Substitutions in a minibinder against ESAT-6

The binder covers a mostly helical surface of the type VII secretion system (Wss) protein ESAT-6, where an aromatic and nonpolar patch lies between charged side chains. Structures and binding effects here are model predictions, so experiments might show something different.

Target sequence: MAHTFDDLVEMQGAADEAHGRVRELKDTYGRPTVTPWPPEQTETYEEAWQHWMKLAGEVQAAVTAHAKGEDKPRFEVEAAVRTTARHPEAATA

Starting binder, 75 residues: NEEEEELAEEAEEDIREARALIARAIREGDEEAKERARNLAPYLYYRYQKAKLSASLKAKILSVVRLYMYRVELQ

A model of the two together, with the target as the first chain:
Amino acid sequence: MAHTFDDLVEMQGAADEAHGRVRELKDTYGRPTVTPWPPEQTETYEEAWQHWMKLAGEVQAAVTAHAKGEDKPRFEVEAAVRTTARHPEAATA
Amino acid sequence: NEEEEELAEEAEEDIREARALIARAIREGDEEAKERARNLAPYLYYRYQKAKLSASLKAKILSVVRLYMYRVELQ
Repeated sequence: MAHTFDDLVEMQGAADEAHGRVRELKDTYGRPTVTPWPPEQTETYEEAWQHWMKLAGEVQAAVTAHAKGEDKPRFEVEAAVRTTARHPEAATA
Repeated sequence: NEEEEELAEEAEEDIREARALIARAIREGDEEAKERARNLAPYLYYRYQKAKLSASLKAKILSVVRLYMYRVELQ
């Protein structure tokens, strides 16, 4: 199914929210490269990480397909989607 | 076959782009590069994980994803 630009923006927003959760967990638990996390923290982080990875991969795939369908450089679509997702009020104005 | 060759070429281009973005993020603290890599690295895994690609190319993909995670995301 083809994605509209507005669909891409929604997908990017969801991916950004999921990434925020991943960063929040890391900020709370500290860097695992210094002190390994306990198993429970590792499992919680990995679940959030997998969720973010899936959403980010999906939006990038949709952006890639959209850019090809519109005959636009992928980086232009990426930038427009990312900017709009961060400023949804500006996009509707 | 031609389909597999085209996919491999796309993967090589995406790998090069991802490595360049990660390098900019690390060396220059380029926040835009970090944001771009944040989507592109998961996409490498998502798009190419189950694809018919050489073992060497899949190893490159995993190496790039791990590089992003270790040097950018987990910092």

Binder helix 2 lays P42, Y43, Y45 and Y46 along the target stretch from W52 to A61. Helix 3 reaches target H19, Y45 and W49, and helix 1 pairs with target R74. All substitutions are in the binder, and each design is built on the best design so far, initially the starting sequence.

Design 1. The predicted consequence of R38->K/M69->R is roughly preserved binding. In helix 2, K38 still rests against target H19 and W52 but gives up arginine's salt bridge to D16 and hydrogen bond to H19. In helix 3, R69 keeps target W49, trades W52 for Y45 and pairs with E46. Gains and losses may cancel, and neither substitution is kept.

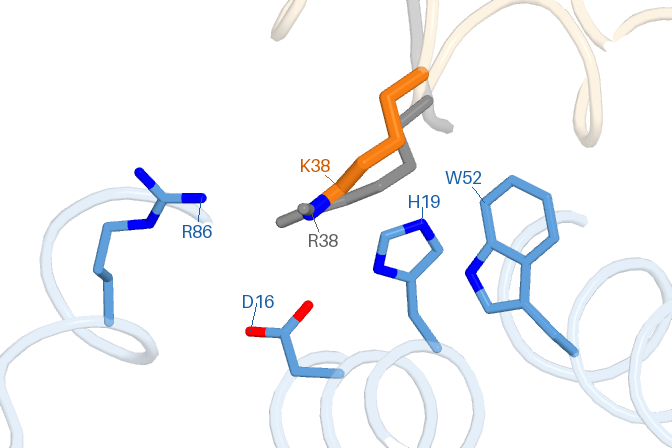
R38->K beside target D16, H19, W52 and R86, with the old side chain gray, the new one orange and target residues blue. These views use one predicted model apiece and draw its polar contacts as dashes; a bond that most other predictions lack is treated as absent in the text.

Design 2. With P42->Q/E73->L, predicted affinity falls sharply, and no reliable binding pose emerges. P42 ordinarily sits against target W52, M53 and A56, a nonpolar patch that may not suit a longer, polar glutamine. Leucine cannot make the hydrogen bond from E73 to target H19. Either change could be responsible.

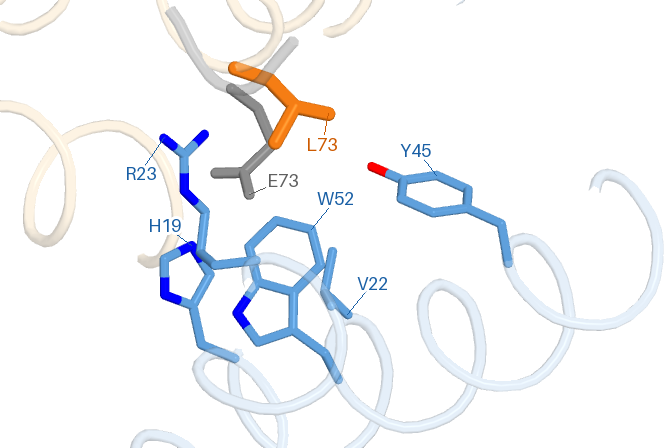
E73->L laid onto the earlier design's pose, near target H19, R23 and W52.

Design 3. The E32->D/Y70->F variant shows essentially unchanged binding in the model. The shorter aspartate still forms a salt bridge with target R82, while F70 only grazes target T33, which tyrosine lay against. Both conservative changes seem tolerated, but neither is carried forward.

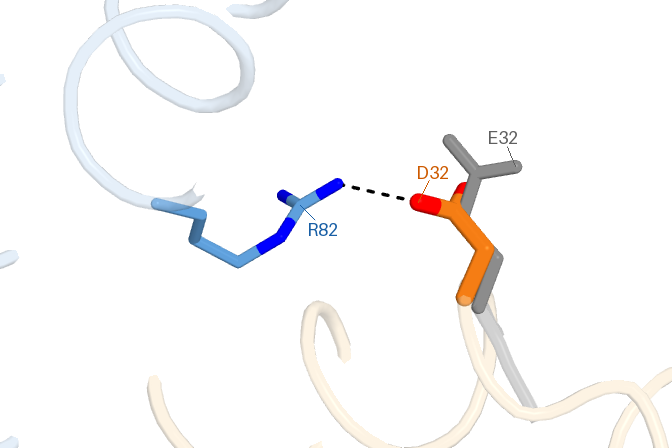
E32->D beside target R82.

Design 4. P42->Q/L74->Q pushes predicted binding far downward, leaving the binder's placement uncertain. L74, at the end of helix 3, nestles against target P32 and Y45 in the starting design. Both substitutions put a polar amide at a hydrophobic contact, a plausible cost that cannot be divided between them.

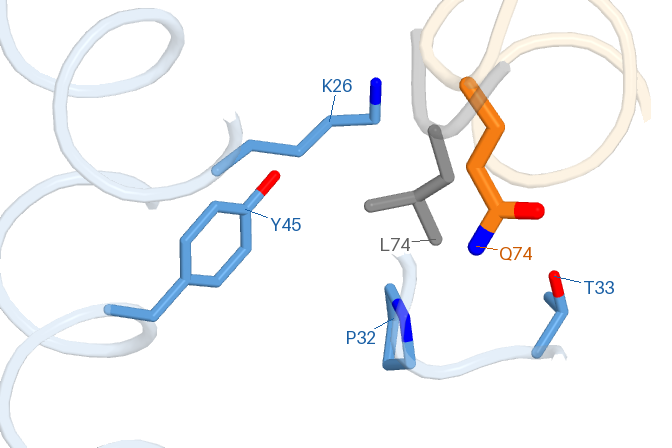
L74->Q laid onto the earlier design's pose, near target K26, P32, T33 and Y45.

Design 5. Versus the best design so far, R38->M/V65->I is predicted to bind much worse. M38 keeps contact with target H19 and W52 but loses the bonds to D16 and H19, while I65 merely brushes target W49 and M53. Lysine lost the same bonds in design 1, so they alone do not explain the drop. The missing positive charge or the bulkier I65 may matter.

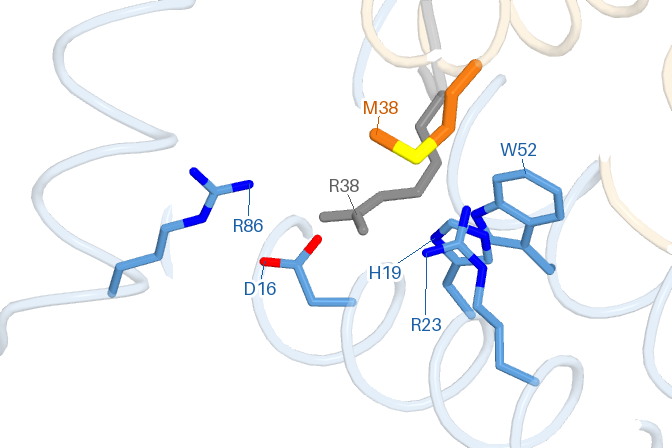
R38->M with target D16, H19, R23, W52 and R86.

Design 6. The computed consequence of E32->D/E73->Q is greatly weakened binding, with no dependable pose. E32->D was tolerated in design 3, so suspicion falls on Q73. Glutamine has nearly glutamate's shape and can still form hydrogen bonds, which suggests that the negative charge matters beside target H19 and R23.

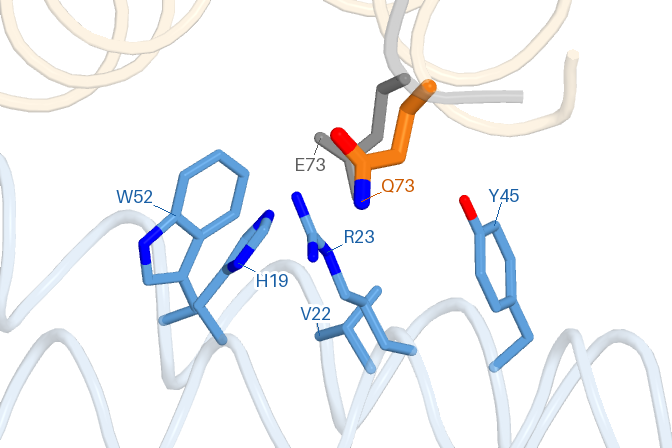
E73->Q near target H19, V22, R23, Y45 and W52.

Design 7. With R36->K/V72->S, affinity will probably decrease a great deal, and the model cannot settle on a pose. R36 normally pairs with target E78, and V72 has no lasting target contact. Lysine keeps the charge with less reach, and serine might destabilize helix 3, but the contacts do not account for so large a loss.

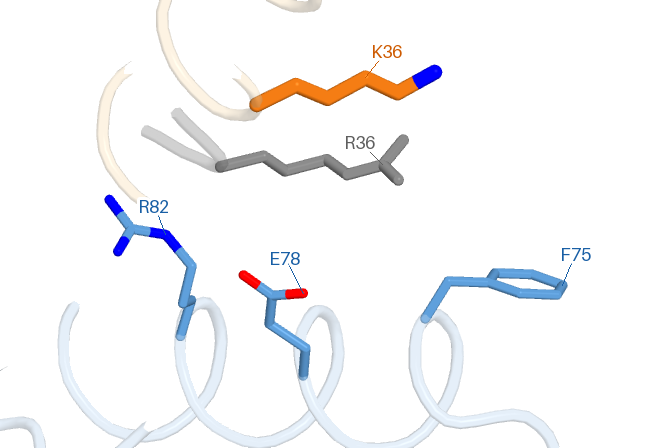
R36->K near target F75, E78 and R82.

Design 8. The L40->N/E73->I variant shows greatly reduced predicted binding and no trustworthy pose. L40 only skims target Q60 and R74, so asparagine may matter more to the binder's own helix. Isoleucine removes the carboxylate that bonds to target H19, consistent with the earlier changes at position 73.

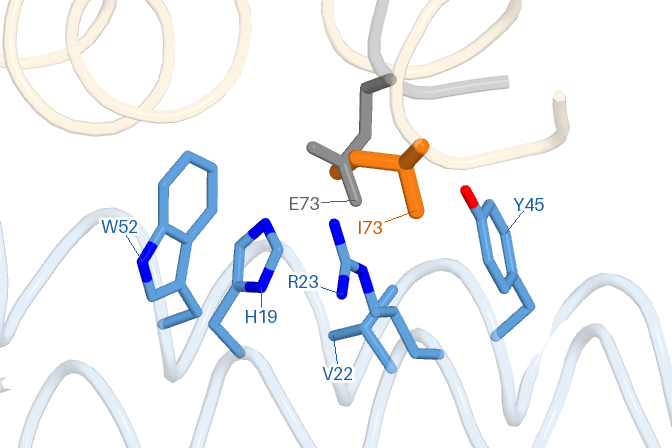
E73->I near target H19, V22, R23, Y45 and W52.

Design 9. D14->T/E32->K pushes computed binding downward. The original acids pair with target R74 and R82, respectively, and neither replacement holds a steady contact. Threonine is neutral and lysine shares the arginines' charge, so a poorer electrostatic match is a likely cause.

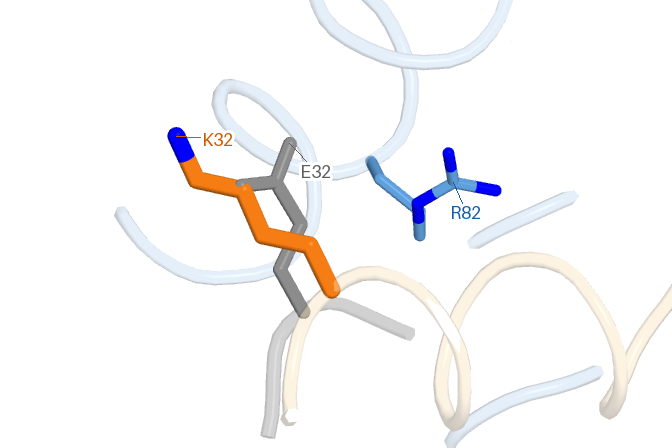
E32->K near target R82.

Design 10. Against the best design so far, R36->M/Y45->W is expected to bind far worse, and its pose is unresolved. Methionine cannot replace the salt bridge from R36 to target E78. Tryptophan may be too large where binder Y45 meets target M53, though the two effects cannot be separated.

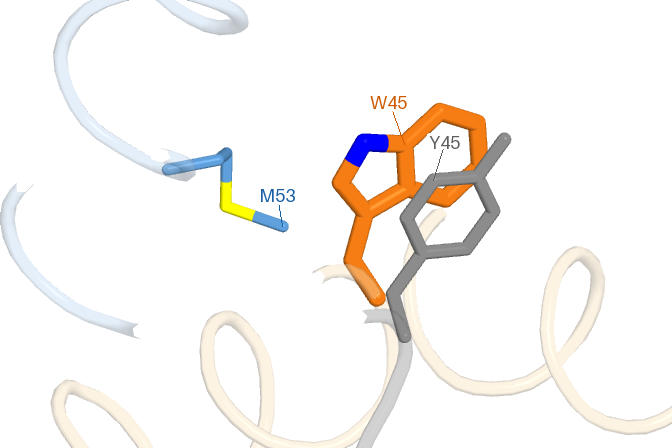
Binder Y45->W near target M53.

Design 11. The modelled consequence of E17->K/R38->E is much weaker binding. K17 puts a positive charge beside target R74, formerly a salt-bridge partner. E38 finds new partners in target R23 and R86 and keeps H19, but leaves D16 and W52. Binder E35 and R36 also lose their bridges to target R86 and E78, so the new pairs may come at the expense of existing ones.

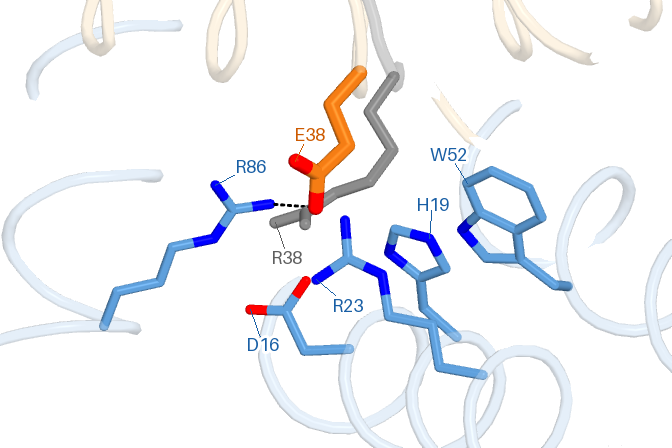
R38->E with target D16, H19, R23, W52 and R86.

Design 12. With R38->M/R47->V, affinity is expected to decrease. M38 again touches target H19 and W52 without arginine's polar bonds, and binder E17 and R36 lose their salt bridges. Position 47 of helix 2 has no steady target contact as either residue, which makes methionine the likelier cause.

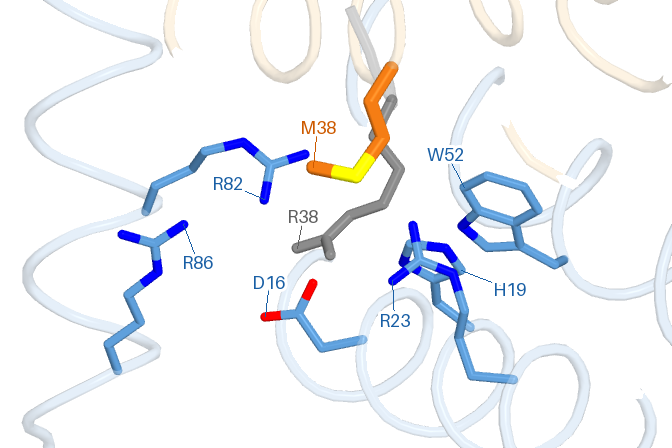
R38->M with target D16, H19, R23, W52, R82 and R86.

Design 13. The E35->M/E73->R variant shows sharply reduced binding in the model, with no credible pose. Methionine removes the acid that bridges target R82 and R86. Arginine at 73 brings a positive charge toward target H19 and R23. Both changes probably work against these basic parts of the surface.

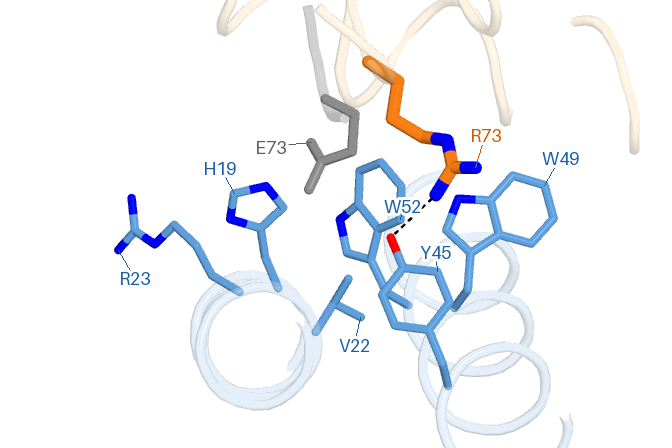
E73->R near target H19, R23, W49 and W52.

Design 14. M69->R/V72->I pushes predicted binding upward, and this becomes the best design so far. Where methionine touched target W49 and W52, arginine lies along Y45 and W49 and forms a salt bridge with E46. Its long chain and charged tip seem suited to aromatic rings bordered by an acid. I72 makes no steady target contact, and the helix 1 bridges to target R74 disappear. R69 made the same contacts in design 1 without a net gain, so it cannot take sole credit.

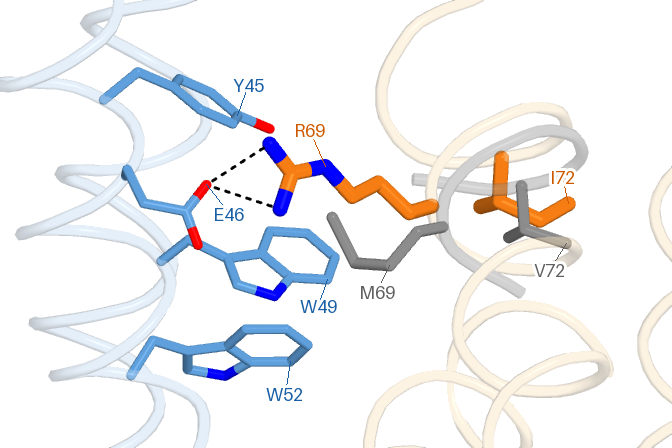
M69->R/V72->I with target Y45, E46, W49 and W52.

Design 15. Versus the new best design so far, R38->D/R69->F is predicted to bind much worse. The short, acidic D38 retains only contact with target H19, losing W52 and the bridge to D16. F69 touches target W49 but loses Y45 and the pairing with E46. Both positions appear to suffer from losing a long, basic side chain.

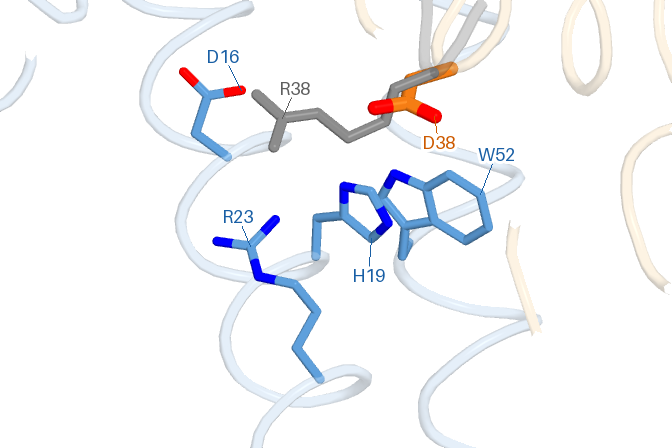
R38->D with target D16, H19, R23 and W52.

Design 16. The predicted consequence of R38->K/R47->V is strengthened binding, and both substitutions join R69 and I72 in the best design so far. K38 stays against target H19 and W52, drops the D16 bridge, and lies near the like charge of R86 instead of R23. V47 remains off the interface. Binder E10 and D14 now pair with target K68 and R74. The local contacts do not explain the gain, which may depend on the combination, since each substitution appeared earlier in a design that did not improve.

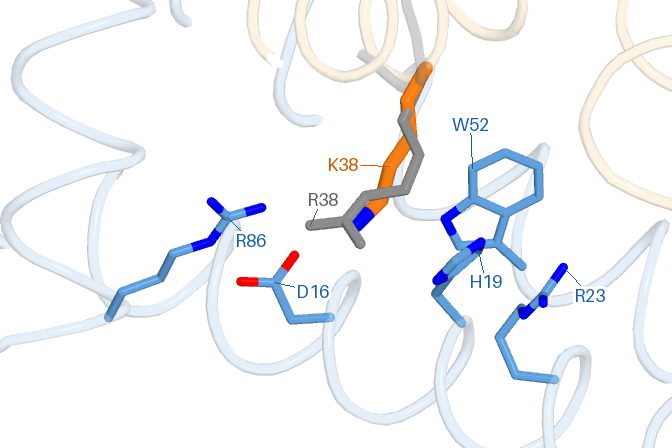
R38->K with target D16, H19, R23, W52 and R86.

Design 17. With K38->H/L40->I, affinity will probably decrease. The shorter, largely neutral H38 touches target H19 and hydrogen-bonds to R23 but no longer reaches W52. I40 loses leucine's faint contact with target R74, and binder Y43 leaves target T64. Reduced packing may explain the decline.

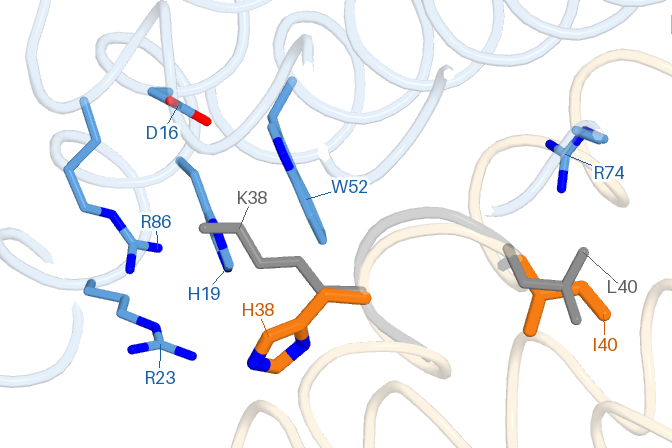
K38->H/L40->I with target D16, H19, R23, W52, R74 and R86.

The best design overall is design 16, carrying R38->K/R47->V/M69->R/V72->I. It is predicted to bind far better than the starting design, with a confidently modelled interface.

Final binder sequence: NEEEEELAEEAEEDIREARALIARAIREGDEEAKERAKNLAPYLYYVYQKAKLSASLKAKILSVVRLYRYRIELQ

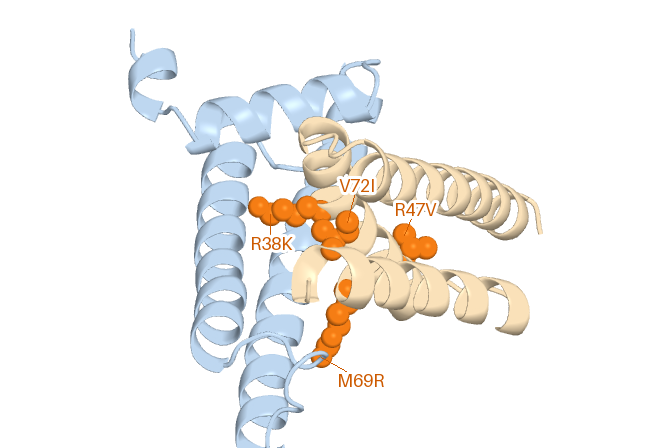
The final complex, with the target pale blue, the binder pale orange and side chains that differ from the start as orange spheres.

The predictions favor a nonpolar and aromatic center: binder P42 on target W52, M53 and A56, binder Y43, Y45 and Y46 along target M53 to T64, and binder L74 against target P32, W37 and Y45. Around it, they favor lysine or arginine at binder position 38 against target H19 and W52, and arginine at 69 spanning target Y45, W49 and E46. Glutamate at 73 bonds to target H19 and R23 in the final model, and every design replacing it loses a reliable pose. At the rim, binder E10, D14 and E35 complement target K68, R74 and R86, although such bridges come and go between designs.

The predictions argue against neutral or acidic residues at binder position 38, replacing R36 or E73, glutamine at 42 or 74, tryptophan at 45, and lysine facing the target's arginines from 17 or 32. Because all substitutions come in pairs, these preferences are inferences, best supported at positions 38 and 73.